Designing a minibinder for an HNH endonuclease domain

The target, an HNH endonuclease domain protein from Bacillota: MKGLPWGLYYNEHKDRQDLDPGKLEKEIQRLMGDEDVSKKSGIYEYLLTGKEKLLNIRSFDRRDKLAAYERQGHKCAGCGKEFDFDELQGDHIVPWSKGGKTIAENCQMLCGDCNIKKSNH

The starting binder: SLEGEELKRSLKAFDKIMALYQAVKRLIKRNEVPFTPELLRRIARRILKEFEKSFPPEDREEIKRVIQKMAEDLIEILEAQ

This is the structural model for those sequences.
Amino acid sequence: MKGLPWGLYYNEHKDRQDLDPGKLEKEIQRLMGDEDVSKKSGIYEYLLTGKEKLLNIRSFDRRDKLAAYERQGHKCAGCGKEFDFDELQGDHIVPWSKGGKTIAENCQMLCGDCNIKKSNH
Amino acid sequence: SLEGEELKRSLKAFDKIMALYQAVKRLIKRNEVPFTPELLRRIARRILKEFEKSFPPEDREEIKRVIQKMAEDLIEILEAQ
């Protein structure tokens, strides 16, 4: 079965503004200004797919991770068990997708199991 | 029906691609976001790869040409700035 004449639809609609591009414009501009989005070229596919990996969101540096580790008493923030620093991973307390920034105050240290459990990382 | 759901999926995908096209075009005209021809072509290739299976196999050559045309139309607008 043949599909639609997509070339005709593009040509007839390319100068129309009855789609809602204003939301996409605002999101593109917001992401271009977001200091934690390190791969700006990924914004366009991200906005259509939701694949956060495309943005290569900035990771916590060692300083921030060590500060969180000390603040947590050398324990995983998720399960409370004691770990060596190298056994824990830096994680956003508030996910970037929910407005969380890559700043020291938003860093927690999680073991592998707790990190996996927090599925929206 | 299966044919009805396949058409609905294709239209939804095309509407998303058109919305992105319109947003990028406006940003180029306002010179608010830095674009290059190379970036616009890369976006088109990535979008084609992500969405080509949202279209029936018989439509995919035409969709490729349309998405490529979108990128080249945007490049023309960019270079006229």

The binder's three helices cover a mostly helical site: an aromatic patch (target W6, Y9, Y10), a stretch from target P21 to M32, and a face bearing target Y44, E45 and L48. All structures and outcomes here are computed predictions about the interface, not measurements. Substitutions are in the binder, and they carry forward only when a variant beats the running best.

Q: Binder K25 pairs with target D15, R46 pairs with target E45 near like-charged K39, and D59 hydrogen-bonds to target G3 and W6. What does K25N+R46K+D59H do?

A: Computed binding goes up, making this the running best. H59 keeps the bond to target W6 and reaches the K2 backbone, while N25 and K46 give up their salt bridges. Histidine's ring may suit the tryptophan, though no substitution is isolated.

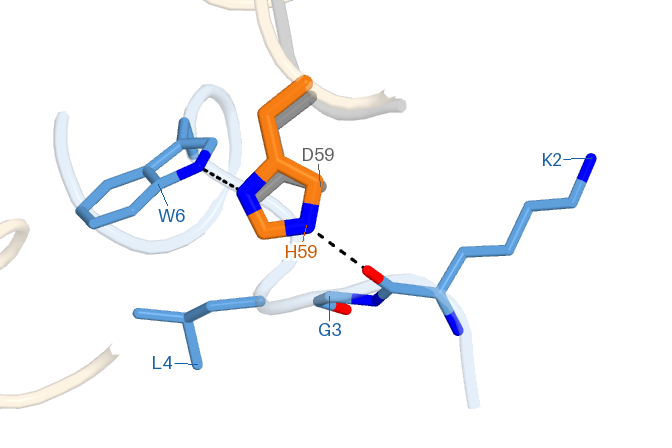
D59H beside target K2, G3 and W6, with the old side chain gray, the new one orange and target residues blue. Only one of the repeated predictions is pictured each time, with dashes for its possible hydrogen bonds; only those that persist from model to model count as bonds in the text.

Q: Binder L27 lies against target E25, I28 and Q29, R42 near target K39, and I47 against target L48. How does L27M+R42Y+I47L fare?

A: It brings a predicted gain, and all three carry forward. M27 keeps the same neighbors, L47 meets target E45, and Y42 hydrogen-bonds to target K39 and touches S41. Replacing charge repulsion with a hydrogen bond plausibly helps.

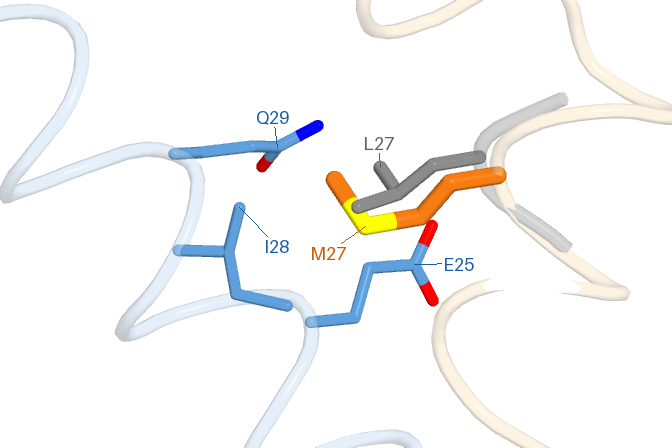
L27M with target E25, I28 and Q29.

Q: Binder L7 grazes target L4, F51 rests on target L48 and T49, and H59 bonds to target W6. What follows from L7I+F51Y+H59D?

A: A large predicted loss follows, with no reliable placement of the binder. The starting design accommodates D59, so that reversion alone seems an unlikely explanation.

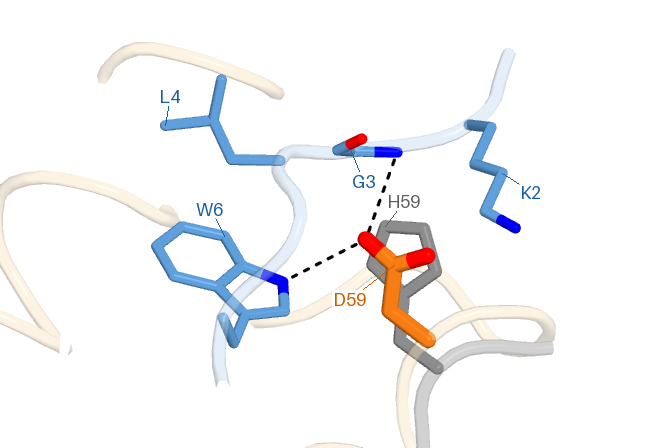
H59D near target G3 and W6.

Q: Binder K16 touches target L48, I17 brushes it, and M27 covers target E25, I28 and Q29. What about K16M+I17Y+M27H?

A: The variant comes out far behind in the prediction, and its docking is uncertain. Histidine may fit target I28 less well than flexible, nonpolar methionine, but either other substitution could be responsible.

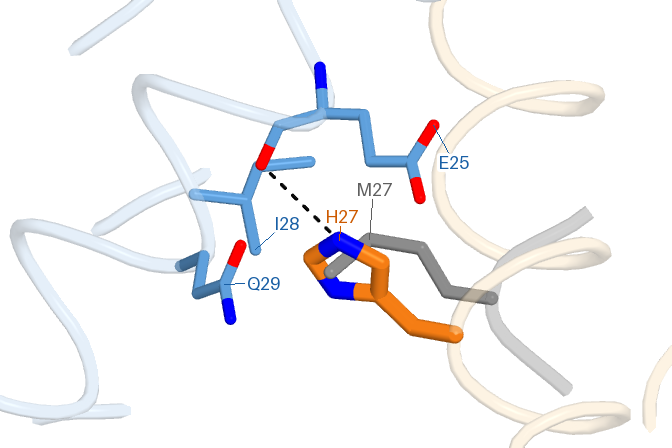
M27H with target E25, I28 and Q29.

Q: Binder F35 touches target Y44, Y42 bonds to target K39, and L47 meets target E45. Where does F35Y+Y42H+L47F land?

A: It lands behind in the prediction. Y35 adds a hydrogen bond to target Y44, and F47 shifts to target Y44 and L48, but H42 loses the K39 bond. That loss may outweigh the additions.

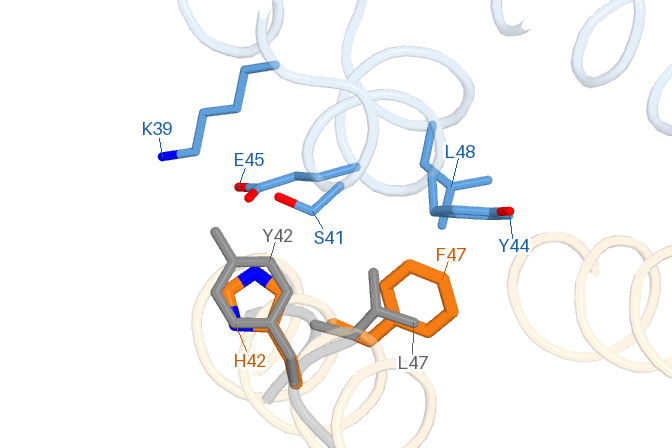
L47F and Y42H among target K39, S41, Y44 and L48.

Q: Binder I17 skims target L48, L20 sits against target Y44 and L48, and I43 also meets Y44. What happens with I17M+L20F+I43K?

A: Computed binding falls steeply, and no dependable complex emerges. Extra bulk at 20 or a charge at 43 could disrupt this hydrophobic contact.

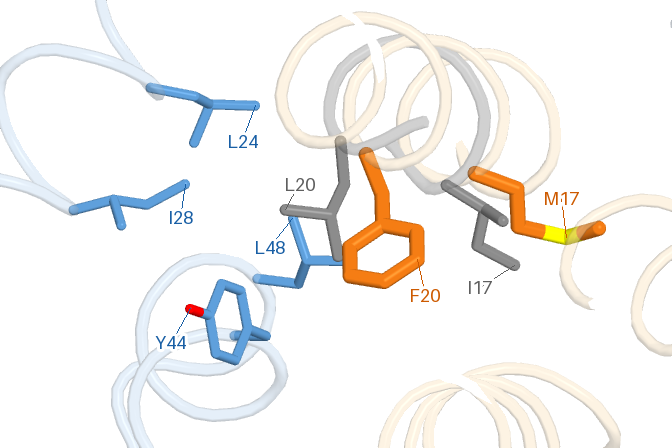
L20F and I17M laid onto the earlier design's pose, near target Y44 and L48.

Q: Binder D15 hydrogen-bonds to target Y9, K16 touches target L48, and M27 lies over target I28. How does D15Q+K16L+M27R compare?

A: The predicted loss is large, with the binder's position unresolved. Arginine might pair with target E25, but it also puts a charge beside nonpolar I28. The cause stays uncertain.

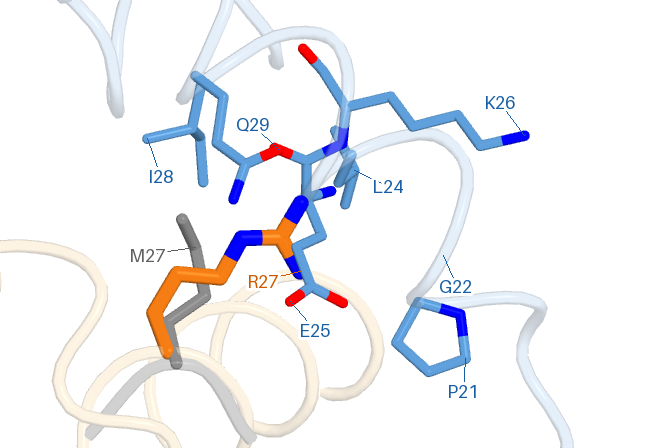
M27R laid onto the earlier design's pose, near target E25, I28 and Q29.

Q: Binder Q22 hydrogen-bonds to the backbone of target H13, R16, D18 and L19, R26 pairs with target E25, and H59 bonds to target W6. What comes of Q22E+R26H+H59N?

A: Computed binding drops sharply. E22 merely touches target L19, H26 trades the salt bridge for a hydrogen bond, and N59 loses the W6 bond. Glutamine's amide both donates and accepts hydrogen bonds, whereas glutamate only accepts, which probably undoes the backbone network.

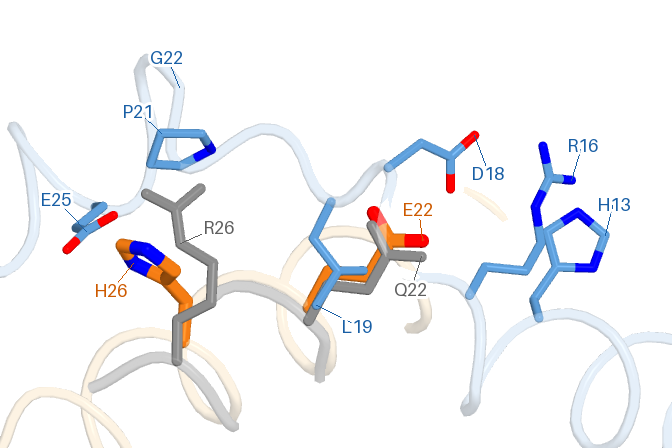
Q22E and R26H with target H13, R16, D18, L19 and E25.

Q: Binder M18 contacts target Y10, H13 and L19, Q22 grips the neighboring target loop, and K69 leans on target Y10. What does M18G+Q22K+K69R do?

A: The result is a predicted loss. G18 and R69 make no lasting contact, and K22 touches only target P21. Losing methionine's surface and glutamine's hydrogen bonds likely contributes.

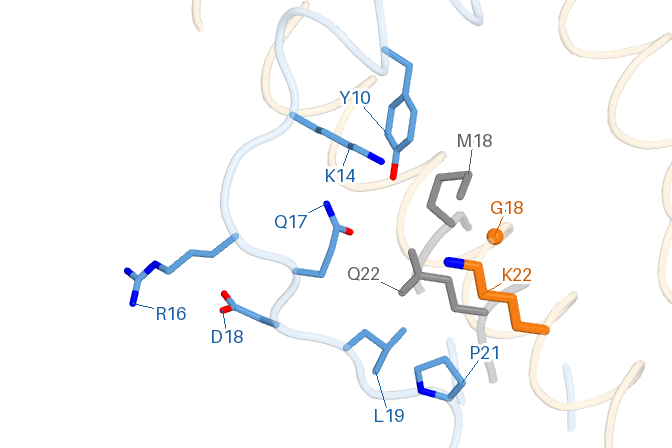
Q22K and M18G near target Y10, L19 and P21.

Q: Binder A19 lightly meets target L19, P21 and L24, L20 contacts target Y44 and L48, and K69 touches target Y10. How does A19M+L20Y+K69F fare?

A: It finishes far behind in the prediction. M19 reaches target L19, F69 stays on target Y10, and Y20 bonds to the target Y44 backbone. However, binder D15 and Y21 lose their bonds to target Y9 and Y10, suggesting that the added bulk displaces the first helix.

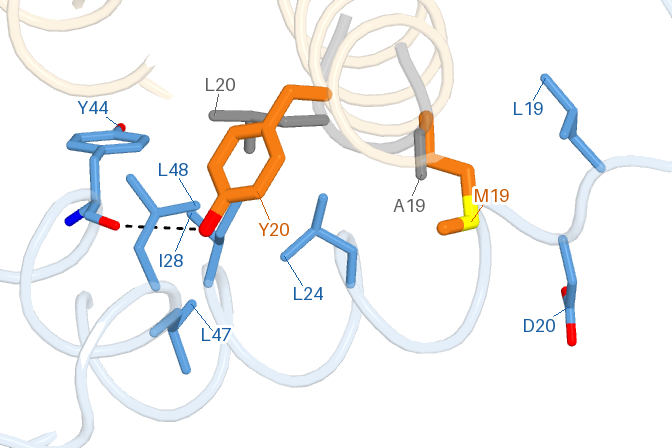
L20Y and A19M among target L19, L24, Y44 and L48.

Q: Binder E32 bonds to target Q29 near like-charged E25, I63 touches target W6, and K69 touches target Y10. What is the effect of E32L+I63F+K69E?

A: Computed binding is about level, so the running best stands. L32 sheds both the repulsion and the bond, F63 loses touch with target W6, and E69 still meets target Y10. These effects may be small or may cancel.

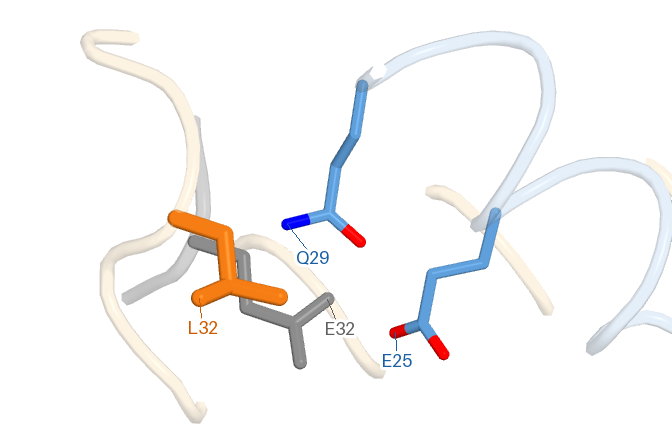
E32L beside target E25 and Q29.

Q: Binder L11 rests on target W6, L47 meets target E45, and E62 bonds to the backbone of target W6 and G7. What about L11P+L47F+E62Y?

A: A heavy predicted loss results, without a trustworthy binding arrangement. Proline may distort the first helix, and tyrosine is unlikely to reproduce glutamate's backbone bonds.

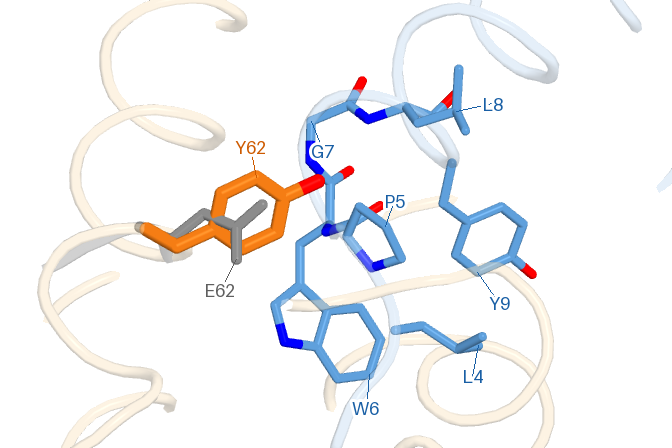
E62Y laid onto the earlier design's pose, near target P5, W6 and G7.

Q: Binder F14 contacts target W6 and Y9, Y21 bonds to target Y10 and touches K14, and M70 lies against target Y10. Where does F14L+Y21H+M70Y land?

A: Computed binding goes down. L14 and Y70 keep their partners, and H21 retains the hydrogen bond but loses the packing. Binder K69 and D73 also let go of target Y10, so a looser fit around that ring is a plausible cause.

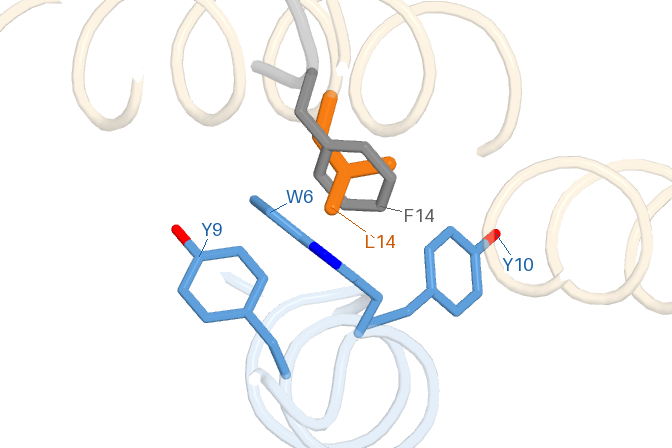
F14L with target W6, Y9 and Y10.

Q: Binder L11, L39 and M70 touch target W6, S41 and Y10, respectively. What happens with L11P+L39V+M70F?

A: The variant trails far behind in the prediction, and the binder cannot be placed with confidence. Both L11P variants behave this way, consistent with proline disrupting the helix, although neither tests it alone.

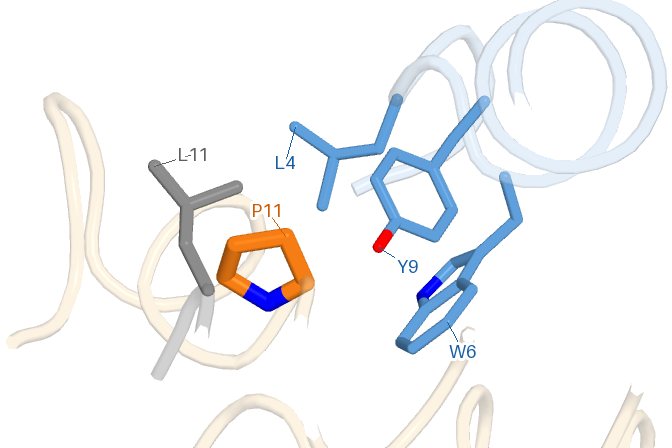
L11P near target L4, W6 and Y9.

Q: Binder K16 touches target L48, M27 covers target E25, I28 and Q29, and E50 pairs with target K51 near like-charged E45. How does K16R+M27S+E50F compare?

A: Computed binding goes down markedly. R16 adds a bond to the target L48 backbone, but S27 scarcely reaches its neighbors, and F50 touches only target T49. The lost packing and salt bridge probably cost more than removing the repulsion returns.

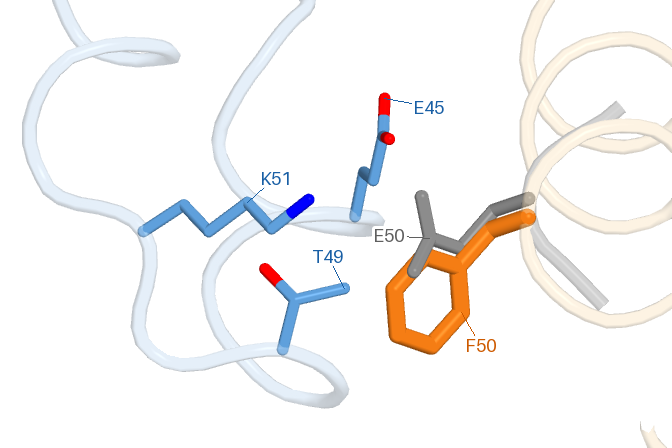
E50F with target E45, T49 and K51.

Q: Binder F14 meets target W6 and Y9, F51 covers target L48 and T49, and E62 bonds to the backbone of target W6 and G7. What does F14Y+F51L+E62N do?

A: It gives a predicted loss. Y14 adds a bond to the target Y10 backbone and N62 keeps the existing bonds, but L51 only brushes target L48. Thinner coverage there may matter, as may binder D15 losing its bond to target Y9.

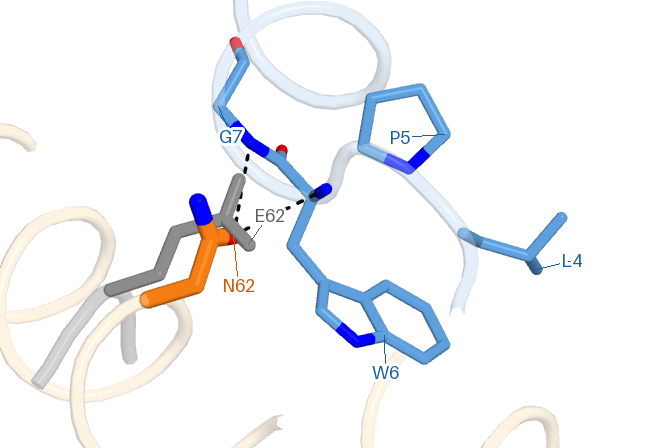
E62N beside target P5, W6 and G7.

The best design overall carries K25N+L27M+R42Y+R46K+I47L+D59H and comes out far ahead of the start in the prediction, with a confidently modelled interface.

Its sequence: SLEGEELKRSLKAFDKIMALYQAVNRMIKRNEVPFTPELLRYIARKLLKEFEKSFPPEHREEIKRVIQKMAEDLIEILEAQ

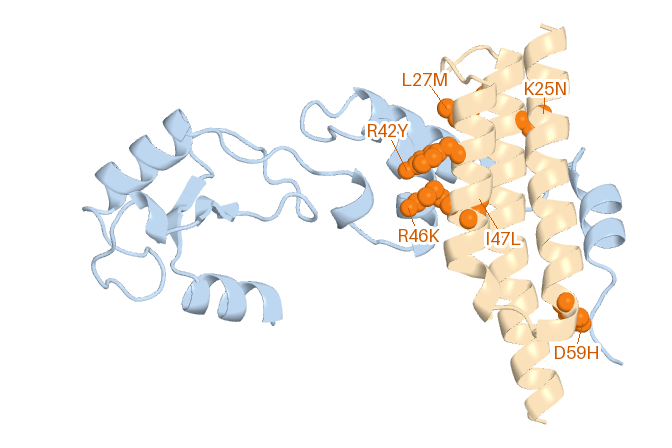
The final complex, target pale blue and binder pale orange, with side chains that differ from the start as orange spheres.

Because substitutions come in groups, preferences at single positions remain inferences. Around target W6, Y9 and Y10, the predictions favor nonpolar binder residues (L11, F14, M18, M70) supported by hydrogen bonding from D15, Y21, H59 and E62. Against target Y44 and L48, they favor aliphatic L20 and I43 alongside aromatic F51, and over target I28, a flexible nonpolar residue such as M27.

The favored polar contacts are binder Q22's amide against the target loop backbone, Y42's hydroxyl at target K39, and salt bridges from binder R26 to target E25 and binder E50 to target K51. The predictions argue against proline at binder position 11, aromatic bulk at 20 and charge at 22. Polar residues at 27 also look unfavorable, though each comes with a change at 16. An added hydrogen bond does not ensure a predicted gain when established contacts are lost.